Designing a minibinder for a DUF7079 domain-containing protein

The target is a DUF7079 domain-containing protein from Burkholderiaceae.

Target sequence: MGHQIDQQARERIWTTMAEFFVDNRIDYDYQASKICVYPSKELKKIFFREVAPVCGPNALTAAPPIWLSFDDQTVIDEVRKLLLKRDASAFFRLRHELSVLYLRMTLNGIWQEVEKAITRQRGRATCA

Starting binder: QDLLDFEFESEETLKETKKAASSKEYKKDLLEALADIISGLSAEGKEKYLKAFSEFYKKYLKNQ

Here is the predicted structure of the unmutated complex.
């Protein structure tokens, strides 16, 4: 059995990462400090496969409302809905993979800023 | 941009995606999903995405 980020931690990651999609100035170091304990490979999967399809361009779920900030519970509910749809439908799984490919193409710049911030925070005592 | 460093949720997810992607049952749905994704892109954007999809398909979805 491999180690998994537990559901409570995953929900904290979801709401933290949603802040990278708001339409205002983003404090990458502040947000990264909340999640820098988790492996970058796992965070990259969550970013592109779970959060970006909800909060980013061409969202796969019902459109989230206002983008000045995301309500934490709304983000959690929409990501859970995404994952349930994916588990229930082979068509949705295909569509999800195609969307993730698109998101990888268009959001790589944001991810690079996130990953750099995670690396910076890992050199600090607050990331224990 | 290195789109070939693509990570699926699990080996099972990759296997199921391969099976679905090669299925005649889902061929129309795959084409429809591709059309939806590129519909808002410029001609250059469509070309870039379809090239990336071709490389992604060859590496991950094509049965060998």
């Amino acid at each position: 059995m491999g180690h998994q980020i537990d559901q409570q931690a995953r929900e904290r990651i979801w709401t933290t990462m949603a802040e990278f999609f708001v339409d205002n100035r983003i404090d990458y170091d502040y947000q990264a400090s909340k999640i820098c304990v988790y492996p970058s490979k796992e965070l990259k999967k969550i970013f592109f496969r779970e959060v970006a399809p909800v909060c980013g361009p061409n969202a796969l779920t019902a459109a989230p409302p206002i983008w000045l900030s995301f309500d934490d519970q709304t983000v959690i509910d929409e990501v859970r809905k995404l994952l349930l749809k994916r588990d229930a439908s082979a068509f949705f799984r295909l569509r999800h993979e195609l969307s993730v490919l698109y998101l990888r193409m268009t959001l790589n710049g944001i991810w690079q800023e996130v990953e750099k911030a995670i690396t910076r925070q890992r050199g600090r005592a607050t990331c224990a | 941009q290195d789109l070939l460093d693509f990570e699926f949720e699990s080996e099972e997810t990759l296997k199921e995606t391969k099976k679905a992607a090669s299925s005649k049952e889902y061929k129309k749905d795959l084409l429809e999903a591709l059309a939806d994704i590129i519909s808002g892109l410029s001609a250059e954007g469509k070309e870039k995405y379809l090239k990336a999809f071709s490389e992604f398909y060859k590496k991950y979805l094509k049965n060998q």

All structures and binding outcomes here come from computation, and none is measured.

Problem: What does E9H do in the binder's opening loop?

Solution: Predicted affinity decreases. Glu9 forms a salt bridge with the target's Arg49, whereas histidine rests against the target's Arg86 and hydrogen-bonds to it. That is probably a poor trade for a charge pair.

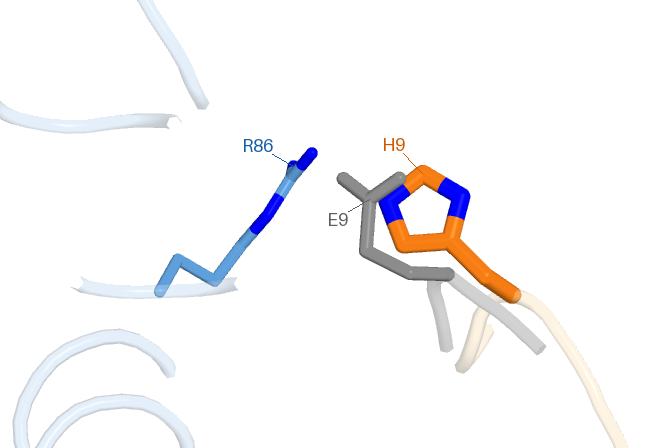
E9H near target Arg86, with the old binder overlaid on the new pose; close-ups show old side chains gray, new ones orange and target residues blue. Each close-up shows one of several predicted models, with close polar atoms joined by dashes; the discussion ignores those that don't recur across predictions.

Problem: How does E9K compare with the starting design?

Solution: It ranks far worse, with no reliable predicted pose. Lysine puts a positive charge where glutamate pairs with the target's Arg49, so repulsion is a likely cause.

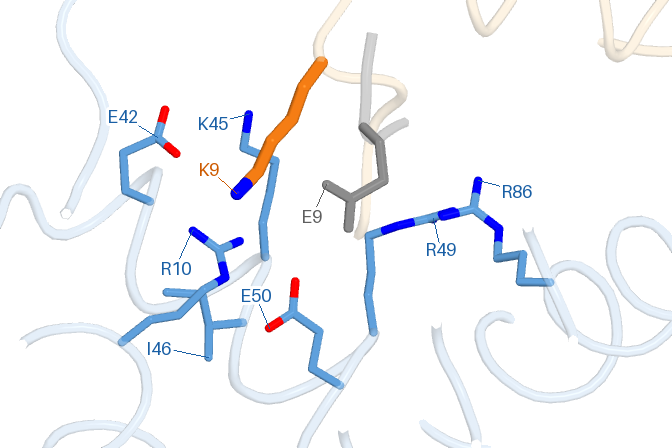
E9K overlaid on the earlier pose, near target Lys45, Arg49, Glu50 and Arg86.

Problem: What happens with T17V in the binder's first helix?

Solution: This variant comes out ahead in the prediction and becomes the running best. Both side chains touch the target's Leu94, but valine replaces a hydroxyl with a methyl, which plausibly suits that nonpolar neighbor. Farther away, binder Asp5 gains salt bridges to target Lys44 and Arg104, while binder Leu3 and Tyr26 lose contacts.

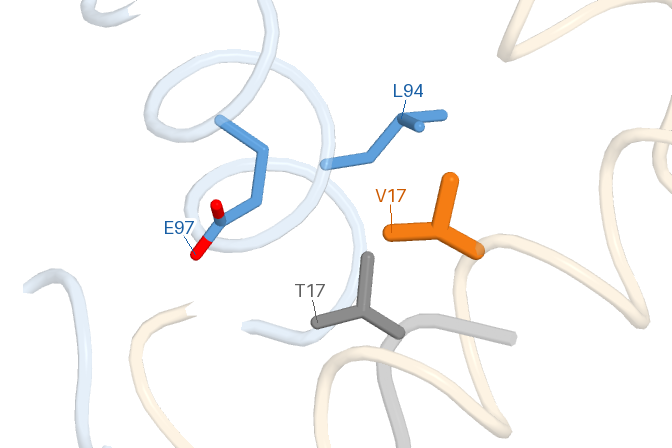
T17V beside target Leu94 and Glu97.

Problem: What is the effect of shortening a loop side chain with E7D?

Solution: The variant ranks far worse, and the prediction cannot place it with confidence. Glu7 makes a salt bridge to the target's Lys41 and a backbone hydrogen bond to its Arg49. Aspartate keeps the charge but is one carbon shorter, suggesting that reach matters too.

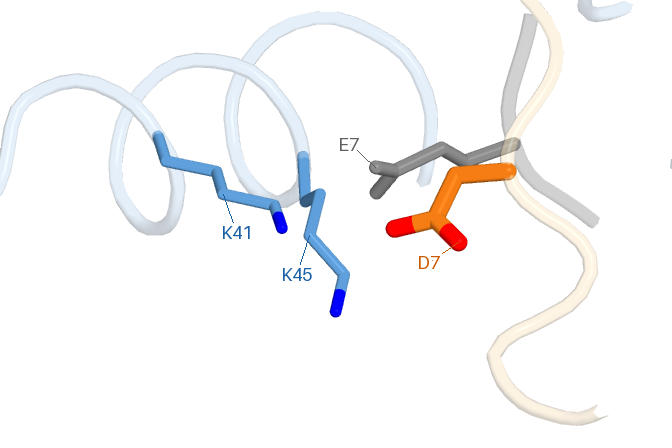
E7D overlaid on the earlier pose, near target Lys41 and Lys45.

Problem: How does the same loop respond to F6Y?

Solution: The edit is predicted to improve binding and joins T17V in the running best. Phe6 lies against the target's Val100 and Leu101. Tyrosine sits against Val100 and Arg104, and hydrogen-bonds to both the side chain and backbone of target Glu97. The added hydroxyl seems to give the ring a polar anchor.

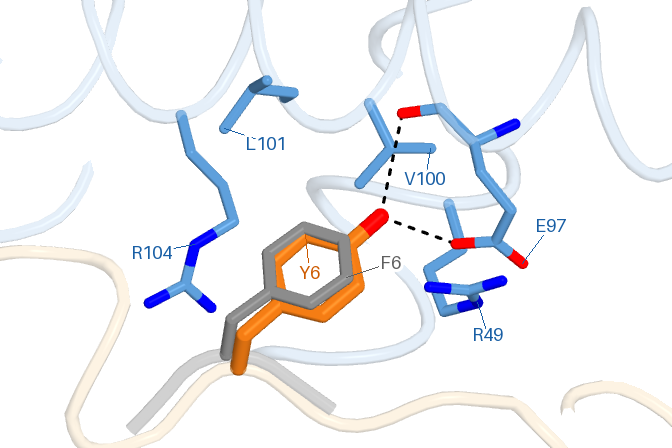
F6Y among target Glu97, Val100, Leu101 and Arg104.

Problem: With Tyr6 and Val17 in the binder, what does E9K do?

Solution: Predicted affinity drops sharply, and no dependable pose emerges. Glu9 now bridges the target's Arg49 and Arg86. It also sits near the like charge of target Glu97, but any relief from removing that repulsion is apparently outweighed by putting lysine between two arginines.

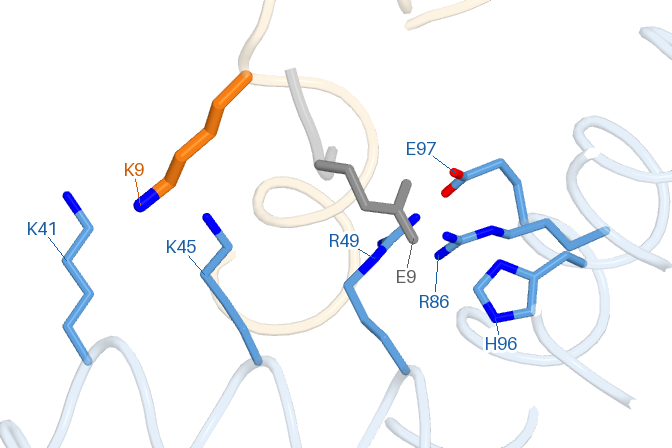
E9K overlaid on the earlier pose, near target Arg49, Arg86 and Glu97.

Problem: What follows from removing a side chain with E7G?

Solution: The variant falls far behind in the prediction. Glycine keeps the backbone hydrogen bond to target Arg49 but loses the salt bridge to Lys41. Binder Asp2 also lets go of target Arg104, and Asp5 of Lys44 and Arg104, so Glu7 may help hold the surrounding loop in place.

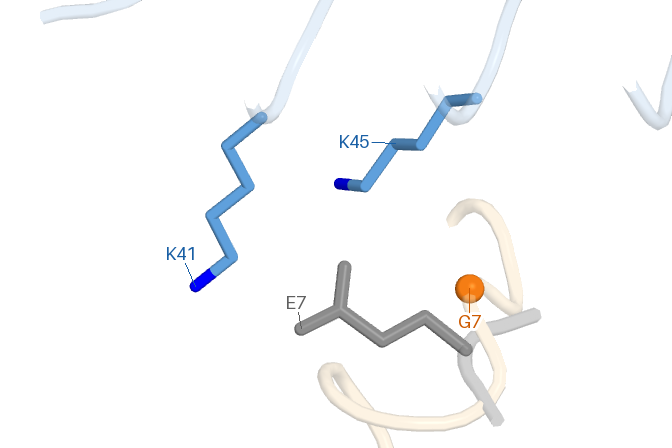
E7G near target Lys41 and Lys45.

Problem: How does F56H fare in the binder's third helix?

Solution: It is predicted to impair binding severely. Phe56 leans on the target's Leu101, which the smaller, more polar histidine only grazes. Binder Glu7 also loses its bonds to target Lys41 and Arg49. The large nonpolar ring may steady the interface beyond its own contact.

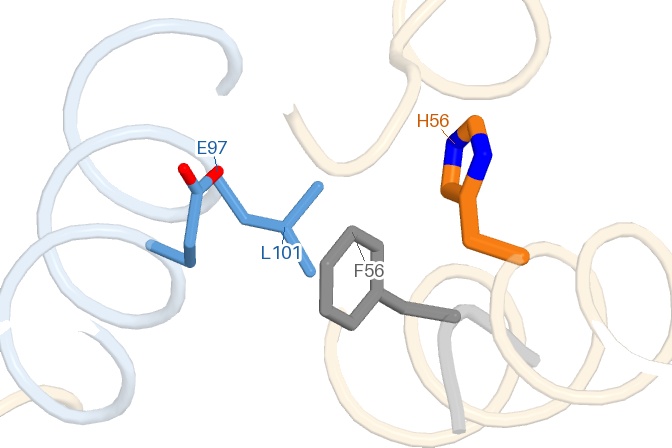
F56H beside target Glu97 and Leu101.

Problem: What does a neutral amide do in the loop, with E9N?

Solution: This variant ranks far worse. Asparagine touches and hydrogen-bonds to the target's Arg49, but glutamate's salt bridges to Arg49 and Arg86 are gone. Binder Val17 and Ala21 also lose touch with target Leu94. Hydrogen bonding alone appears not to replace the negative charge.

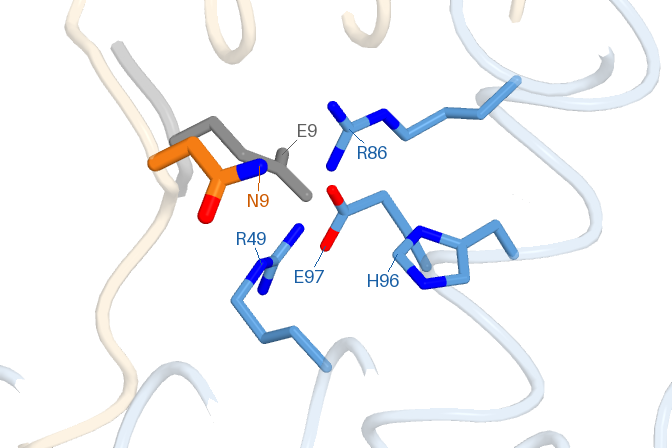
E9N near target Arg49, Arg86, His96 and Glu97.

Problem: What does A52L do in the third helix?

Solution: Predicted affinity increases, and Leu52 is carried into the running best. Alanine touches the target's Met105, while leucine reaches Leu101, probably filling out the nonpolar patch there. Binder Tyr6 now meets Leu101 too, though it loses its bond to the Glu97 backbone, and binder Leu41 picks up Met105.

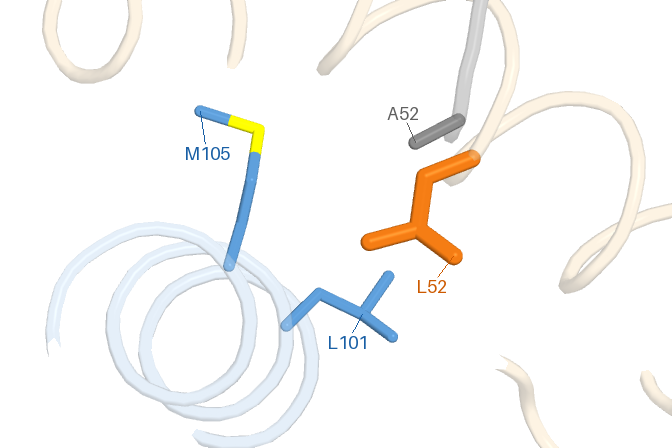
A52L beside target Leu101 and Met105.

Problem: How does an aromatic ring fare in the loop, with E7F?

Solution: It ranks far worse, and the modelled placement becomes uncertain. In the running best, Glu7 forms salt bridges with the target's Lys41 and Lys45. Phenylalanine can make neither, which likely explains the fall.

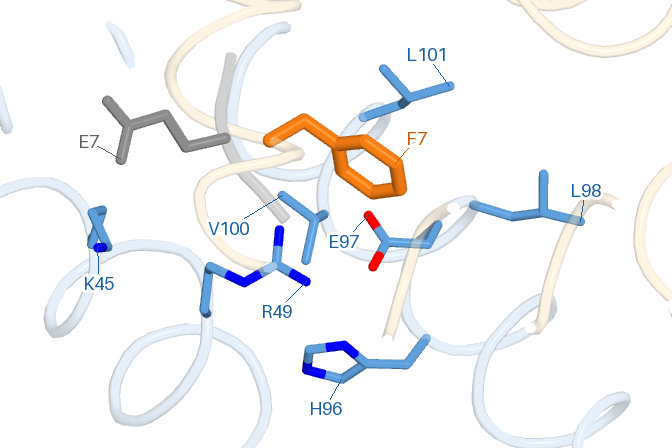
E7F overlaid on the earlier pose, near target Lys45, Arg49 and Glu97.

Problem: What happens with A20P in the first helix?

Solution: Predicted affinity decreases steeply, with no convincing pose. Ala20 nestles against the target's Ala90 and Leu94. Proline lacks the backbone NH that a helix uses for hydrogen bonding, so it may distort this stretch of the binder.

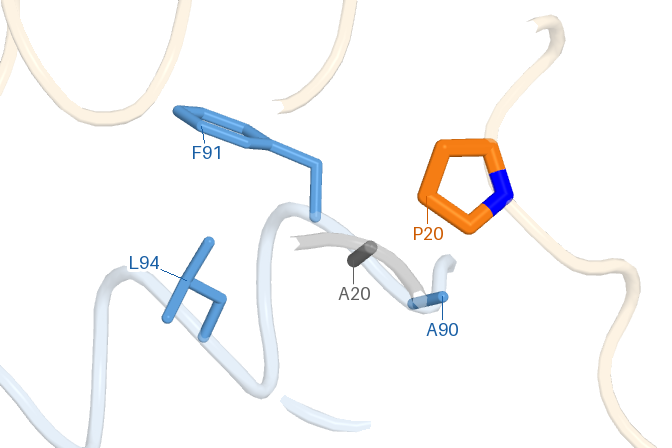
A20P overlaid on the earlier pose, near target Ala90, Phe91 and Leu94.

Problem: How does L52M compare with the running best?

Solution: Predicted affinity is essentially unchanged, so Leu52 stays. Methionine keeps leucine's contact with target Leu101 and adds Met105, to no clear benefit. Either sizeable nonpolar side chain seems to serve.

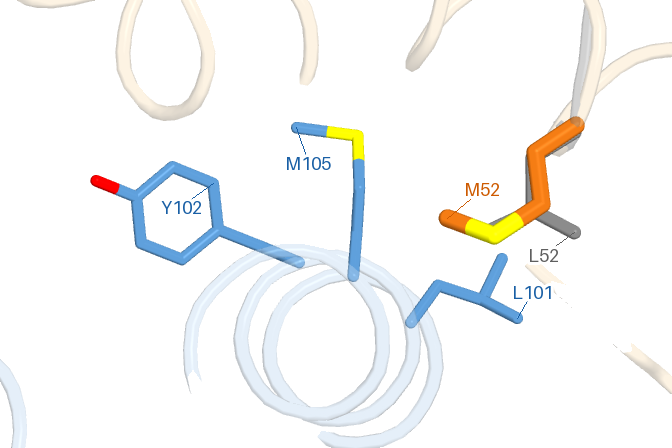
L52M beside target Leu101, Tyr102 and Met105.

Problem: What does a positive charge do in the third helix, with F56K?

Solution: The variant comes out far behind in the prediction. Phe56 touches the target's Glu97 and Leu101. Lysine could in principle pair with Glu97, but it makes no lasting target contact, and binder Glu7 loses its hold on target Lys45 and Arg49. As with histidine, lost nonpolar bulk is the likely problem.

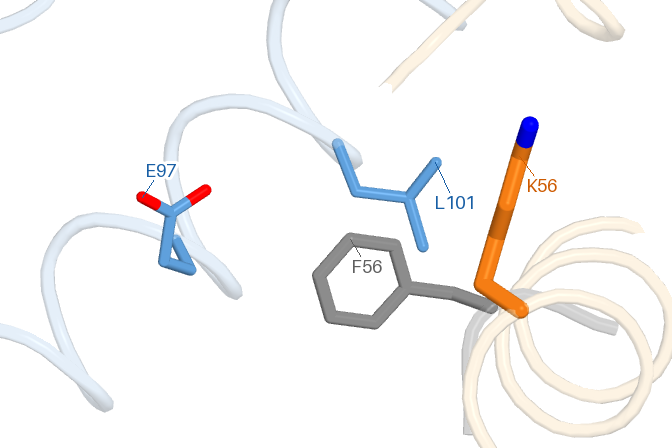
F56K beside target Glu97 and Leu101.

Problem: What is the effect of shortening the side chain with E9D?

Solution: The variant ranks about level, and Glu9 is kept. Aspartate preserves both salt bridges, to the target's Arg49 and Arg86, though it lies near target Glu50 as well as Glu97. Charge appears to matter more than length here, unlike at binder position 7.

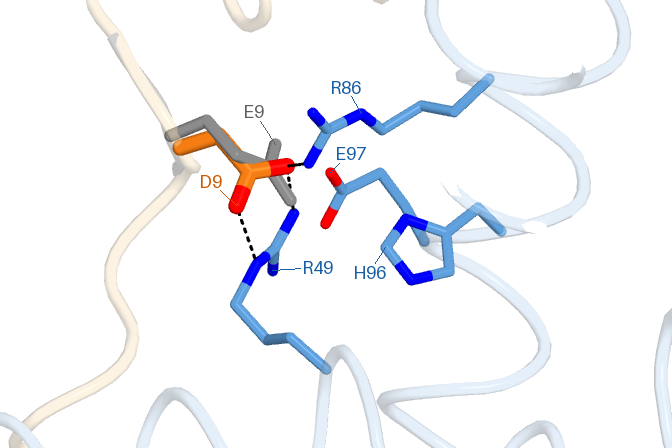
E9D near target Arg49, Arg86, His96 and Glu97.

Problem: How does D29L fare in the binder's second helix?

Solution: It is predicted to impair binding. Aspartate and leucine both touch the target's Phe91, an aromatic neighbor that might be expected to prefer leucine. Small gains and losses occur elsewhere, but the contacts do not explain the result.

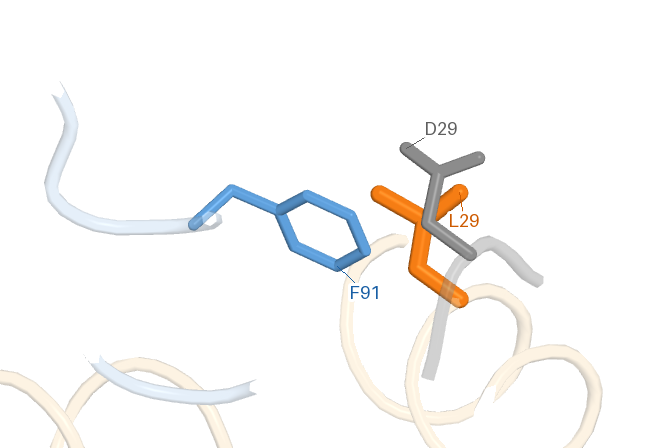
D29L beside target Phe91.

Problem: What does a ring with a hydroxyl do in the loop, with E7Y?

Solution: Predicted affinity falls a long way, and the binder finds no well-defined position. Tyrosine can hydrogen-bond, but it presumably cannot replace glutamate's charge pairing with the target's Lys41 and Lys45.

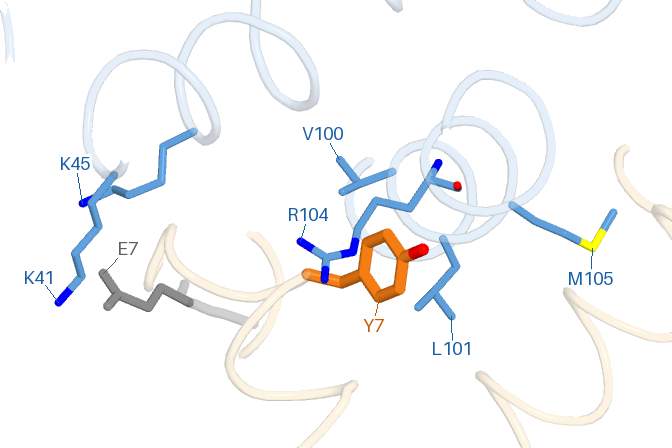
E7Y overlaid on the earlier pose, near target Lys41, Lys45 and Arg104.

Problem: What comes of adding bulk to the second helix with A33Y?

Solution: The prediction hardly moves, and Ala33 remains. Tyrosine keeps alanine's contact with the target's Arg95 and also reaches Leu98, while binder Ala21 loses target Leu94. There seems to be room for a ring, but no net reward.

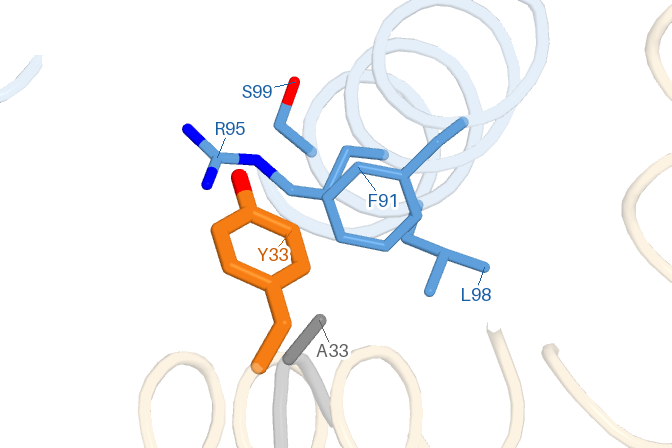
A33Y among target Phe91, Arg95, Leu98 and Ser99.

Problem: With Leu52 in the binder, what does the reversion Y6F do?

Solution: It ranks worse. Phenylalanine touches the target's Val100, Leu101 and Arg104 just as tyrosine does, but loses the hydrogen bond to Glu97. This supports the idea that the hydroxyl accounts for tyrosine's advantage.

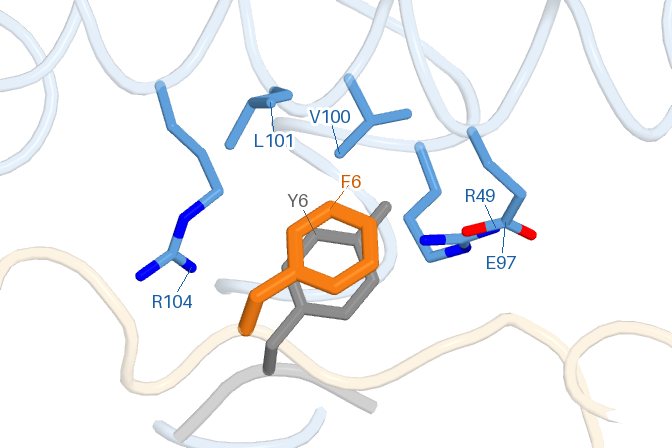
Y6F among target Glu97, Val100, Leu101 and Arg104.

The best design overall carries T17V, F6Y and A52L. It ranks far better than the start, and its interface is predicted with confidence.

Final binder: QDLLDYEFESEETLKEVKKAASSKEYKKDLLEALADIISGLSAEGKEKYLKLFSEFYKKYLKNQ

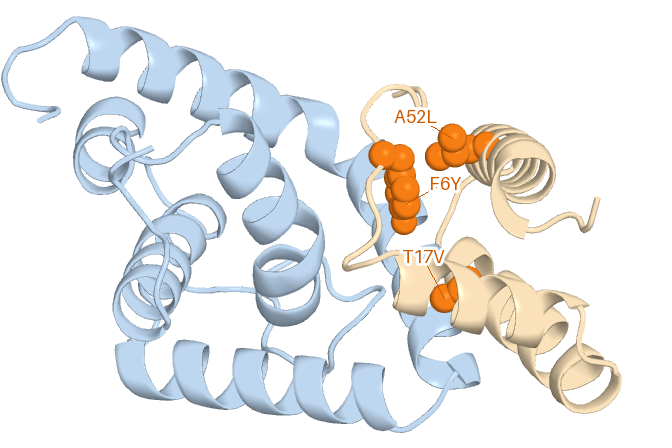
The final complex, with the target pale blue, the binder pale orange and the side chains that differ from the start as orange spheres.

Against this target, the predictions favor an acidic loop alongside nonpolar helix faces. In the binder's loop, position 7 does best with glutamate, reaching target Lys41 and Lys45, and position 9 takes either acid to pair with target Arg49 and Arg86. Position 6 prefers tyrosine, whose ring covers a largely nonpolar patch while it hydrogen-bonds to target Glu97.

On the helices, the predictions favor valine at binder position 17 against target Leu94, and leucine or methionine at 52 with phenylalanine at 56 against target Leu101. Binder Ile37, Tyr49 and Phe53 extend this surface over target Leu98, though they go untested.

The predictions argue against shortening or neutralizing the binder's Glu7, neutral or positive residues at 9, polar replacements for Phe56, proline at 20 and leucine at 29. Extra contact alone, as with tyrosine at 33, need not raise predicted affinity.